Interviewer: The target is a glyoxalase-like domain-containing protein from Actinomycetes, with this sequence: MTVSVRTIVLDSLRPRSLAGFYAEVTGWKLREDEDVDEWAVLVNPDGGVNLAFQYAADFKPTTWPAQDRPQMLHLDLGVDDLDAEQERVLGLGARLLDTQRTFRVYADPEGHTFCLCAC

The starting binder is a nanobody: EVQLVESGGGVVQPGGSLRLSCAASGFSFSHYSMSWVRQAPGKGPEWVSRITSRGDRIYYADSVKGRFTISRDNSKNTLYLQMNSLRPEDTALYYCARWSHRYKSPDSSSQGTLVTVSS

A model of the two together, with the target as the first chain:
Amino acid sequence: MTVSVRTIVLDSLRPRSLAGFYAEVTGWKLREDEDVDEWAVLVNPDGGVNLAFQYAADFKPTTWPAQDRPQMLHLDLGVDDLDAEQERVLGLGARLLDTQRTFRVYADPEGHTFCLCAC
Amino acid sequence: EVQLVESGGGVVQPGGSLRLSCAASGFSFSHYSMSWVRQAPGKGPEWVSRITSRGDRIYYADSVKGRFTISRDNSKNTLYLQMNSLRPEDTALYYCARWSHRYKSPDSSSQGTLVTVSS
Repeated sequence: MTVSVRTIVLDSLRPRSLAGFYAEVTGWKLREDEDVDEWAVLVNPDGGVNLAFQYAADFKPTTWPAQDRPQMLHLDLGVDDLDAEQERVLGLGARLLDTQRTFRVYADPEGHTFCLCAC
Repeated sequence: EVQLVESGGGVVQPGGSLRLSCAASGFSFSHYSMSWVRQAPGKGPEWVSRITSRGDRIYYADSVKGRFTISRDNSKNTLYLQMNSLRPEDTALYYCARWSHRYKSPDSSSQGTLVTVSS
């Protein structure tokens, strides 16, 4: 038997909506499932690790860069053009948290941190 | 803590009707799909019906289609099963369960209420 990473799961108060945000950011498609208000999956087109969003009644956003609720894990998304992708993700509902030369940190609409990276 | 308490079981003649109720507490009932499962004496569990968190999709086992109706009242945290045209083969312990779409299986269940269909 082997162990594999199948899915990265984000806790969410609104899984359908948060999955929609990341579907627009990544271009990945939402899988047709019975109840995406409880469990929503974005399918990796390359057949690798999927993203998923699980309803969590007690979810609270990160406070990054403050450490009251640190980010624990975050997505590091590779892009070709940081400025163009920043404009696009802000229009989708992301909030800019920090700007560095080759990467920038954002909060998604529920406060998970993620990065856009031109590395 | 998830708690599910069912009621409404009993003895009924063939062709009769019963309505089962399942009161939920300790979790956000309106965010989870729910199911009914039955277990006849000496047999394994048999899935009966499932309803999504919003009630917008409903599924039945072939053995009960047209005779059983699942419903929910999210304002009362209660799941129901209306059983009509009961047959002796419907005799079983009936229990309600919270459905996990992530695992495609029940993740919490009640203890069960006995339904006996006999002349």

Where do they meet?

Designer: Mainly at an acidic target loop carrying Asp33, Glu34, Asp35, Asp37 and Glu38. Nearby, target strands supply Trp39, Gln54 and Tyr55, and a helix supplies Arg16. Numbering is sequential along each chain, with no antibody scheme. Every structure and outcome here is a model's prediction, and no binding has been measured.

Interviewer: The first trial is H101M. What does the substitution do?

Designer: The binder's His101 rests against target Glu34, Asp35 and Glu38, with a backbone hydrogen bond to Glu38. Methionine is predicted to be strongly advantageous, and this variant becomes the working design. Met101 keeps those contacts except the packing on Glu38. Elsewhere in the binder, Ser53 gains a hydrogen bond to target Asp37, Arg54 meets Arg16, and Lys104 forms a salt bridge with Asp33, while Arg57 loses its bond to the Asp33 backbone. A flexible side chain may let the loop settle better than a rigid ring does.

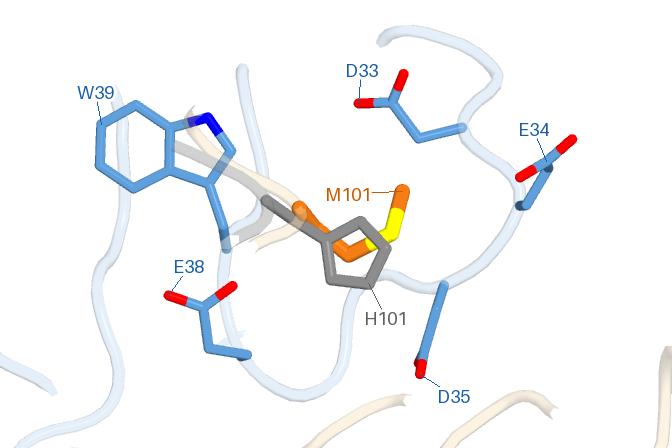
H101M beside target Glu34, Asp35 and Glu38, with the old side chain gray, the new one orange and target residues blue. Each close-up shows one of several predicted models, with close polar atoms joined by dashes; the text goes by what most predictions agree on, which may be fewer bonds.

Interviewer: What about R102V, next door?

Designer: The binder's Arg102 lies against target Trp39 and hydrogen bonds to Gln54. Valine is predicted to be severely damaging. No reliable placement of the binder emerges, so new contacts cannot be read. Presumably valine is too short, and its side chain cannot hydrogen bond.

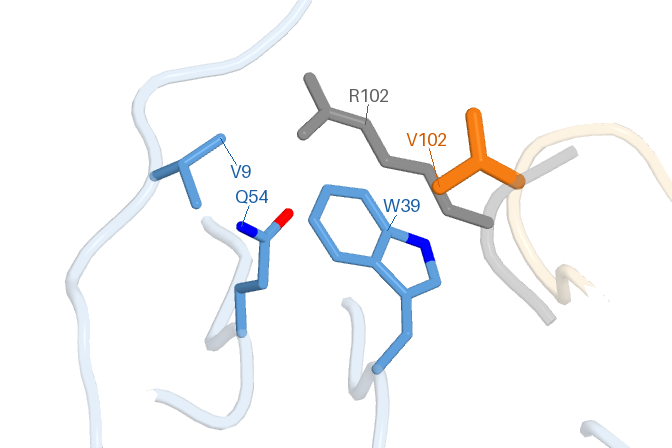
R102V overlaid on the earlier design's pose, near target Val9, Trp39 and Gln54.

Interviewer: And R102Y?

Designer: This offers target Trp39 and Gln54 a ring and a hydroxyl in place of arginine. It too is predicted to be very damaging, and the binding pose is uncertain. Tyrosine can stack and hydrogen bond, but perhaps not with arginine's geometry.

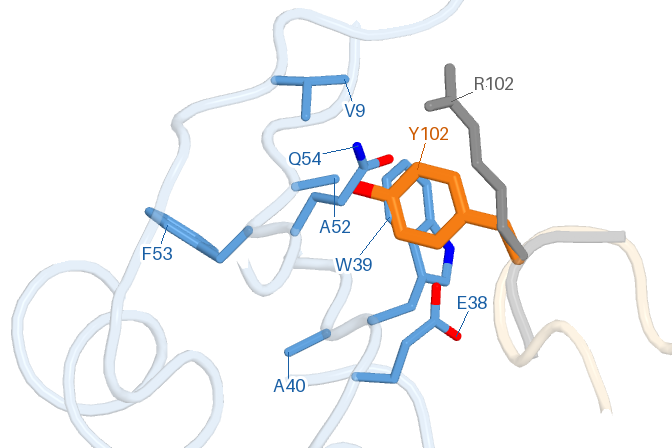
R102Y superimposed on the earlier design's pose, with target residues including Glu38, Trp39 and Gln54.

Interviewer: How does S53H fare?

Designer: The binder's Ser53 hydrogen bonds to target Asp35 and Asp37, and its backbone also bonds to Asp35. The prediction is that histidine is highly damaging. Without a trustworthy pose, I can only infer that the ring is too bulky for serine's place.

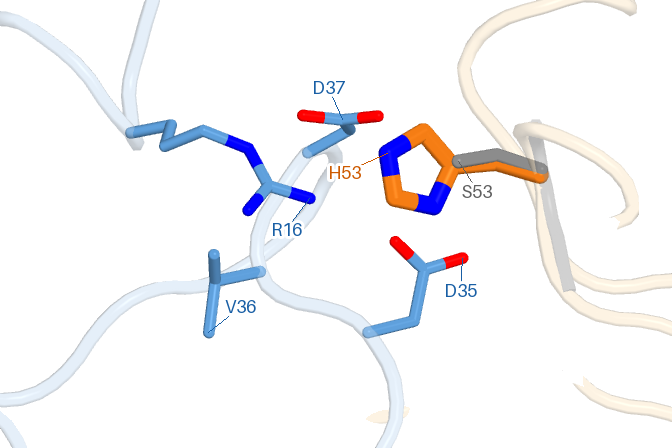
S53H laid onto the earlier design's pose, near target Arg16, Asp35 and Asp37.

Interviewer: What happens with Y32K?

Designer: The binder's Tyr32 sits against target Glu38 and Tyr55. Lysine is predicted to be strongly damaging. It forms a salt bridge with Glu38 but leaves Tyr55. Although new contacts appear elsewhere, including a bridge from binder Arg57 to target Asp33, the binder's Arg50 and Tyr59 let go of Glu34, and its Ser53 of Asp37. New charge pairs apparently cannot make up for those losses.

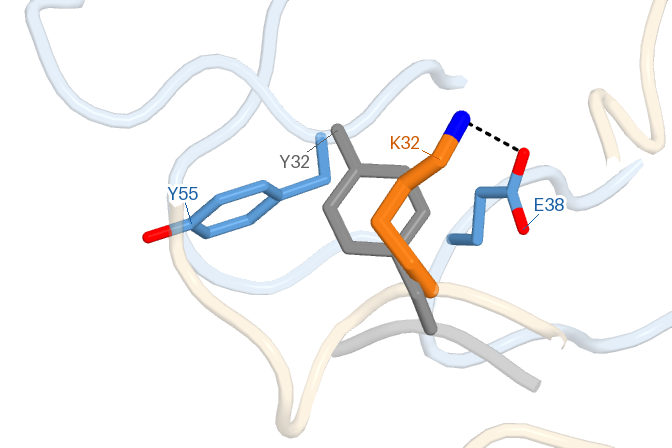
Y32K with target Glu38 and Tyr55.

Interviewer: And Y32L?

Designer: Here leucine replaces the ring that touches target Glu38 and Tyr55, and the predicted effect is again very damaging. Leu32 reaches only Glu38. The binder gains some contacts, such as a hydrogen bond from its His31 to Tyr55, but its Ser53 again loses Asp37. Both variants suggest that the aromatic ring is needed to span Glu38 and Tyr55.

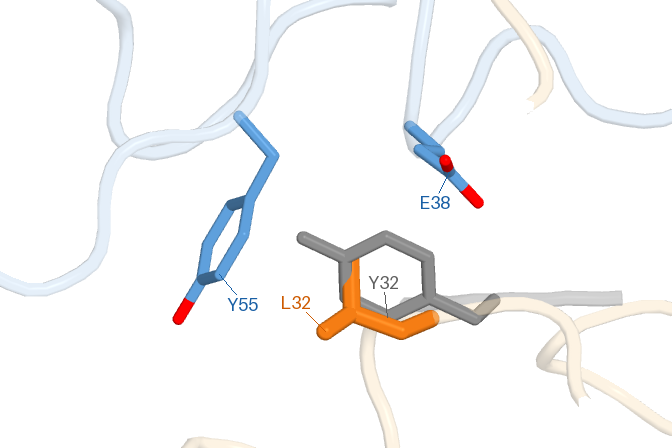
Y32L with target Glu38 and Tyr55.

Interviewer: What does R50D do?

Designer: The binder's Arg50 makes a salt bridge with target Glu34. Reversing the charge is predicted to be severely damaging. Asp50 finds no lasting partner, the binder shifts, and its Arg57 comes away from Glu34. Repulsion from the acidic loop is a likely cause.

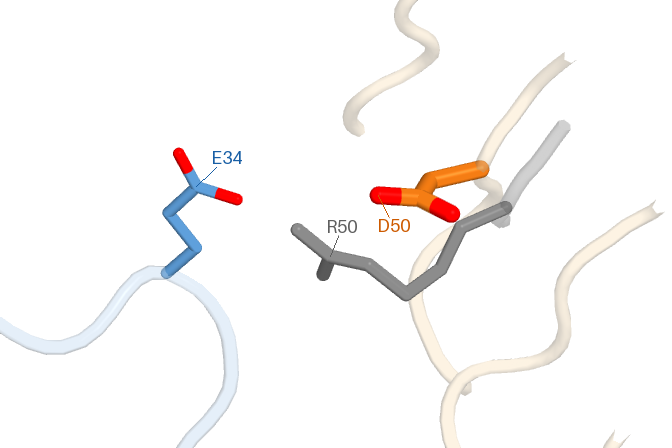
R50D with target Glu34.

Interviewer: What comes of H31V?

Designer: The binder's His31 leans on target Tyr55. Valine is predicted to be advantageous, and it joins Met101 in the working design. Val31 keeps Tyr55 and also touches target Glu38, probably because a compact, branched side chain fits neatly against both.

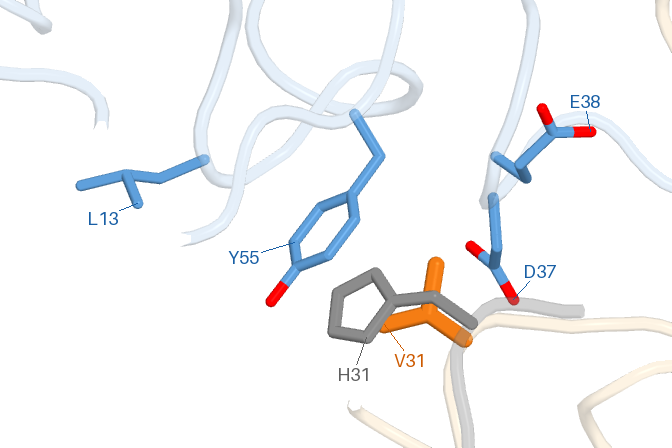
H31V with target Leu13, Asp37, Glu38 and Tyr55.

Interviewer: And S28A, close by?

Designer: In the working design, Ser28 touches target Tyr55 and hydrogen bonds to it. Alanine is predicted to be tolerated, with essentially no change, so serine stays. Ala28 keeps the packing without the bond, which suggests that the bond adds little.

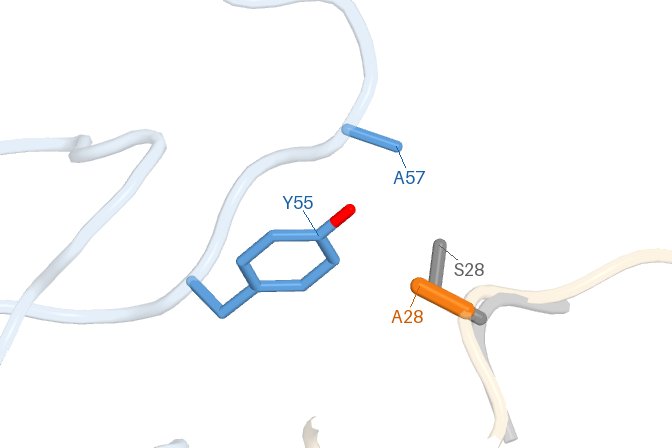
S28A with target Tyr55 and Ala57.

Interviewer: What is the effect of S53P?

Designer: It removes the serine that bonds to target Asp35 and Asp37, and is predicted to be highly damaging. Pro53 merely rests against Asp35. The binder's Ser33 and Thr52 also lose Asp35, and its Met101 loses Glu34. Proline has neither a hydroxyl nor a backbone NH to donate, which plausibly undoes this network.

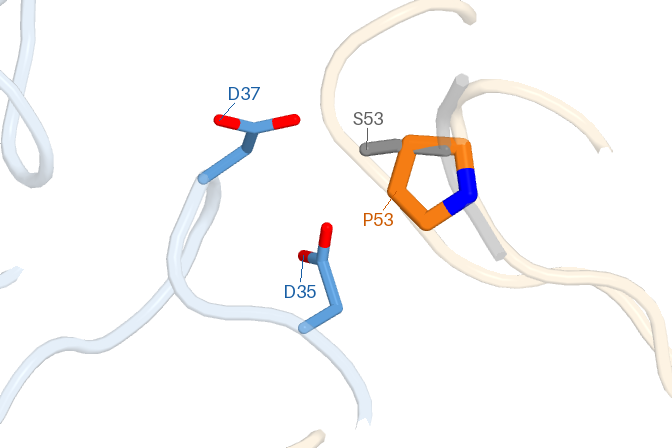
S53P with target Asp35 and Asp37.

Interviewer: How about R50H?

Designer: Histidine takes the place of the arginine paired with target Glu34. A strongly damaging effect is predicted. His50 only grazes Glu34, and the bridge from binder Lys104 to target Asp33 disappears. Being shorter and mostly neutral, histidine probably cannot sustain the pairing, so avoiding a negative charge here seems insufficient.

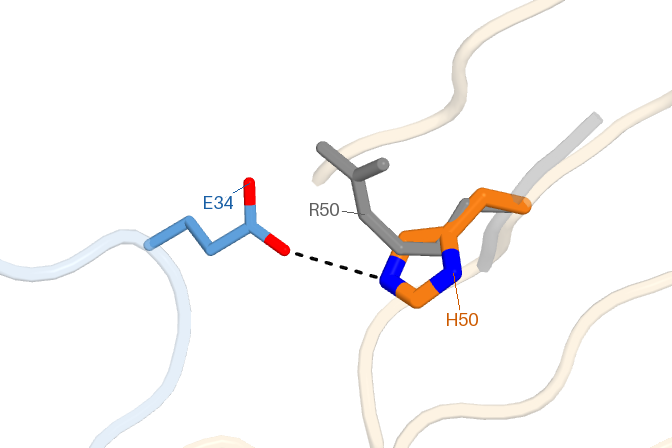
R50H with target Glu34.

Interviewer: What does Y59K bring?

Designer: The binder's Tyr59 lies alongside target Glu34. Lysine is predicted to be tolerated but no better, and the working design keeps tyrosine. Lys59 does form a salt bridge with Glu34. The cost of lost packing and of pulling charges from water may cancel the gain.

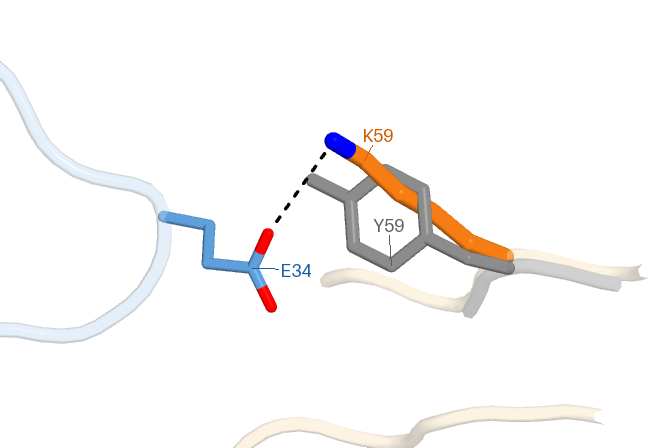
Y59K with target Glu34.

Interviewer: And R57N?

Designer: The binder's Arg57 also touches target Glu34. The prediction is about level, so asparagine is tolerated but not carried forward. Asn57 hydrogen bonds to the Glu34 backbone. One modest contact seems to replace another, with no need for a positive charge.

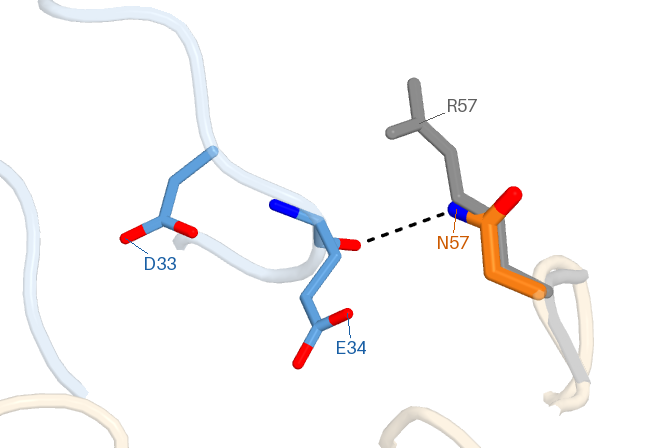
R57N with target Asp33 and Glu34.

Interviewer: What happens with S33R?

Designer: The binder's Ser33 hydrogen bonds to target Asp35. Arginine here is predicted to be very damaging. It trades that bond for packing and a salt bridge with target Glu34, while binder Arg57 and Met101 lose Glu34 and binder Val31 loses Glu38. The long side chain probably crowds its neighbours, despite its complementary charge.

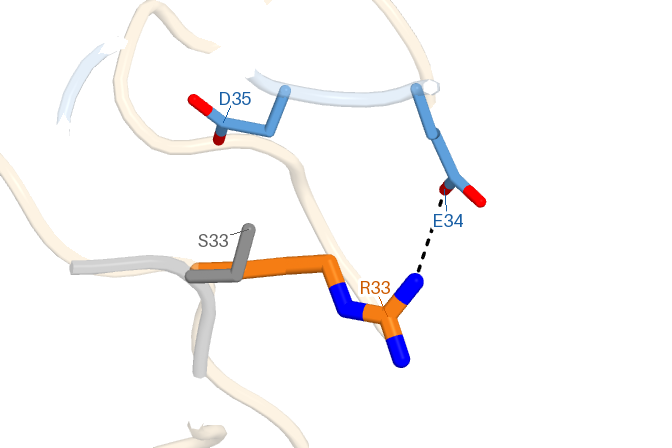
S33R with target Glu34 and Asp35.

Interviewer: How does R102S compare with the working design?

Designer: A small hydroxyl side chain replaces the arginine that reaches target Trp39 and Gln54. That is predicted to be severely damaging, and no dependable pose results. Serine can hydrogen bond, but likely falls short of these partners.

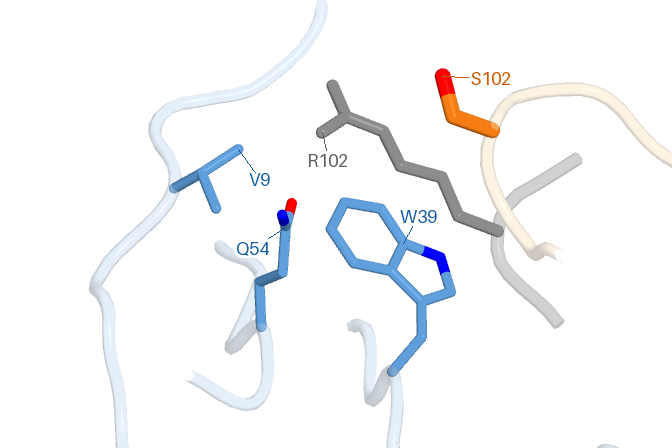
R102S overlaid on the earlier design's pose, near target Val9, Trp39 and Gln54.

Interviewer: What about V31Y?

Designer: The binder's Val31 nestles against target Glu38 and Tyr55. Tyrosine is predicted to be damaging, though less drastically than the previous substitution, so valine stays. Tyr31 keeps Tyr55 and hydrogen bonds to the backbone of target Leu13, but misses Glu38, as histidine does. Rings may fit this spot less well than a compact side chain.

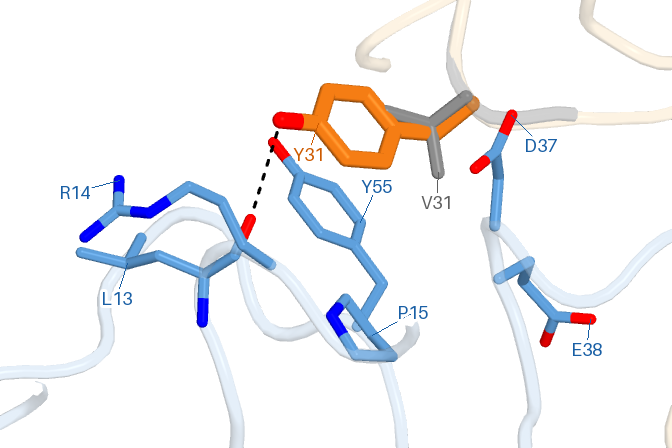
V31Y with target residues including Leu13, Glu38 and Tyr55.

Interviewer: And R102E?

Designer: This reverses the charge that faces target Trp39 and Gln54. Glutamate is predicted to be highly damaging, leaving the binder's position unresolved. It presumably forfeits the attraction between a cation and an aromatic ring, and adds negative charge near an acidic surface.

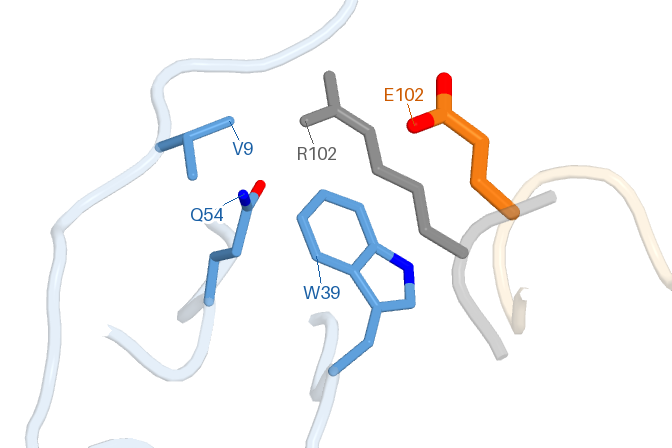
R102E laid onto the earlier design's pose, near target Val9, Trp39 and Gln54.

Interviewer: What does R102Y do now that the binder carries Val31?

Designer: Arg102 still lies on target Trp39 and bonds to Gln54. In this background too, tyrosine is predicted to be strongly damaging. This time there is a pose to read: Tyr102 touches Trp39 but makes no bond to Gln54, while binder Tyr32 loses target Tyr55 and binder Thr52 loses Glu34. Covering the tryptophan alone appears not to be enough.

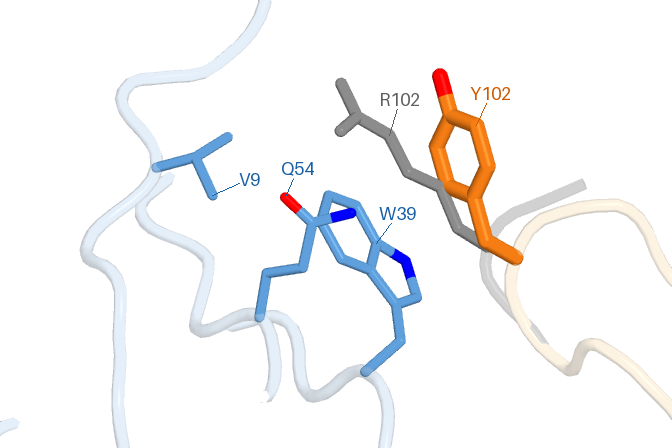
R102Y with target Val9, Trp39 and Gln54.

Interviewer: And S53H in that same background?

Designer: Ser53 still holds target Asp35 through backbone and side chain, and bonds to Asp37. Histidine is once more predicted to be very damaging. His53 touches and hydrogen bonds to both aspartates, but the backbone bond is gone. The binder's Ser33, Thr52 and Arg54 also lose contacts with target Asp35, Glu34 and Arg16, respectively. The ring seems to make its own bonds at its neighbours' expense.

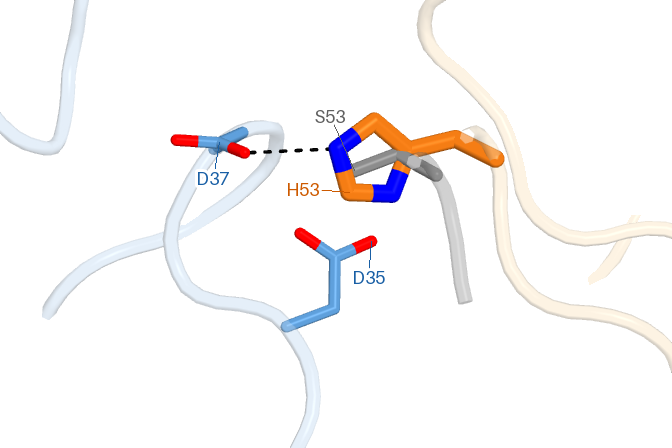
S53H with target Asp35 and Asp37.

Interviewer: Which design comes out best overall?

Designer: The one carrying H101M and H31V. It is predicted to be far better than the start, with moderate confidence in the modelled interface. Its sequence is: EVQLVESGGGVVQPGGSLRLSCAASGFSFSVYSMSWVRQAPGKGPEWVSRITSRGDRIYYADSVKGRFTISRDNSKNTLYLQMNSLRPEDTALYYCARWSMRYKSPDSSSQGTLVTVSS

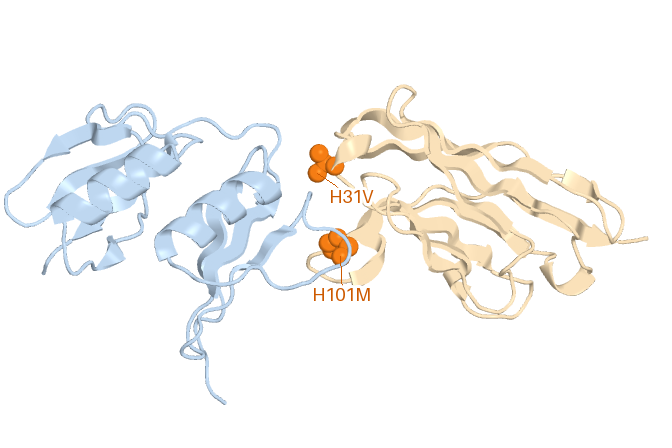
The whole final complex, with the target pale blue, the binder pale orange, and binder Val31 and Met101 as orange spheres.

Interviewer: So what does this target want from a binder?

Designer: The predictions favor small hydrogen bond donors facing the acidic loop: binder Ser33 for target Asp35, and binder Ser53 for Asp35 and Asp37. They favor long, positive arginines at binder position 50, paired with Glu34, and at 102, against Trp39 and Gln54. The target's Glu38 and Tyr55 are best served by aromatic tyrosine at 32 and compact valine at 31, while flexible methionine suits 101. Binder positions 28, 57 and 59 look more forgiving, though each has only one substitution to judge by.

The predictions argue against bulk at 33 or 53, proline at 53, losing the ring at 32, and replacing Arg50 or Arg102. Even on this acidic surface, adding lysine or arginine at 32, 33 or 59 brings no predicted gain, so a new salt bridge has to be weighed against the contacts it displaces.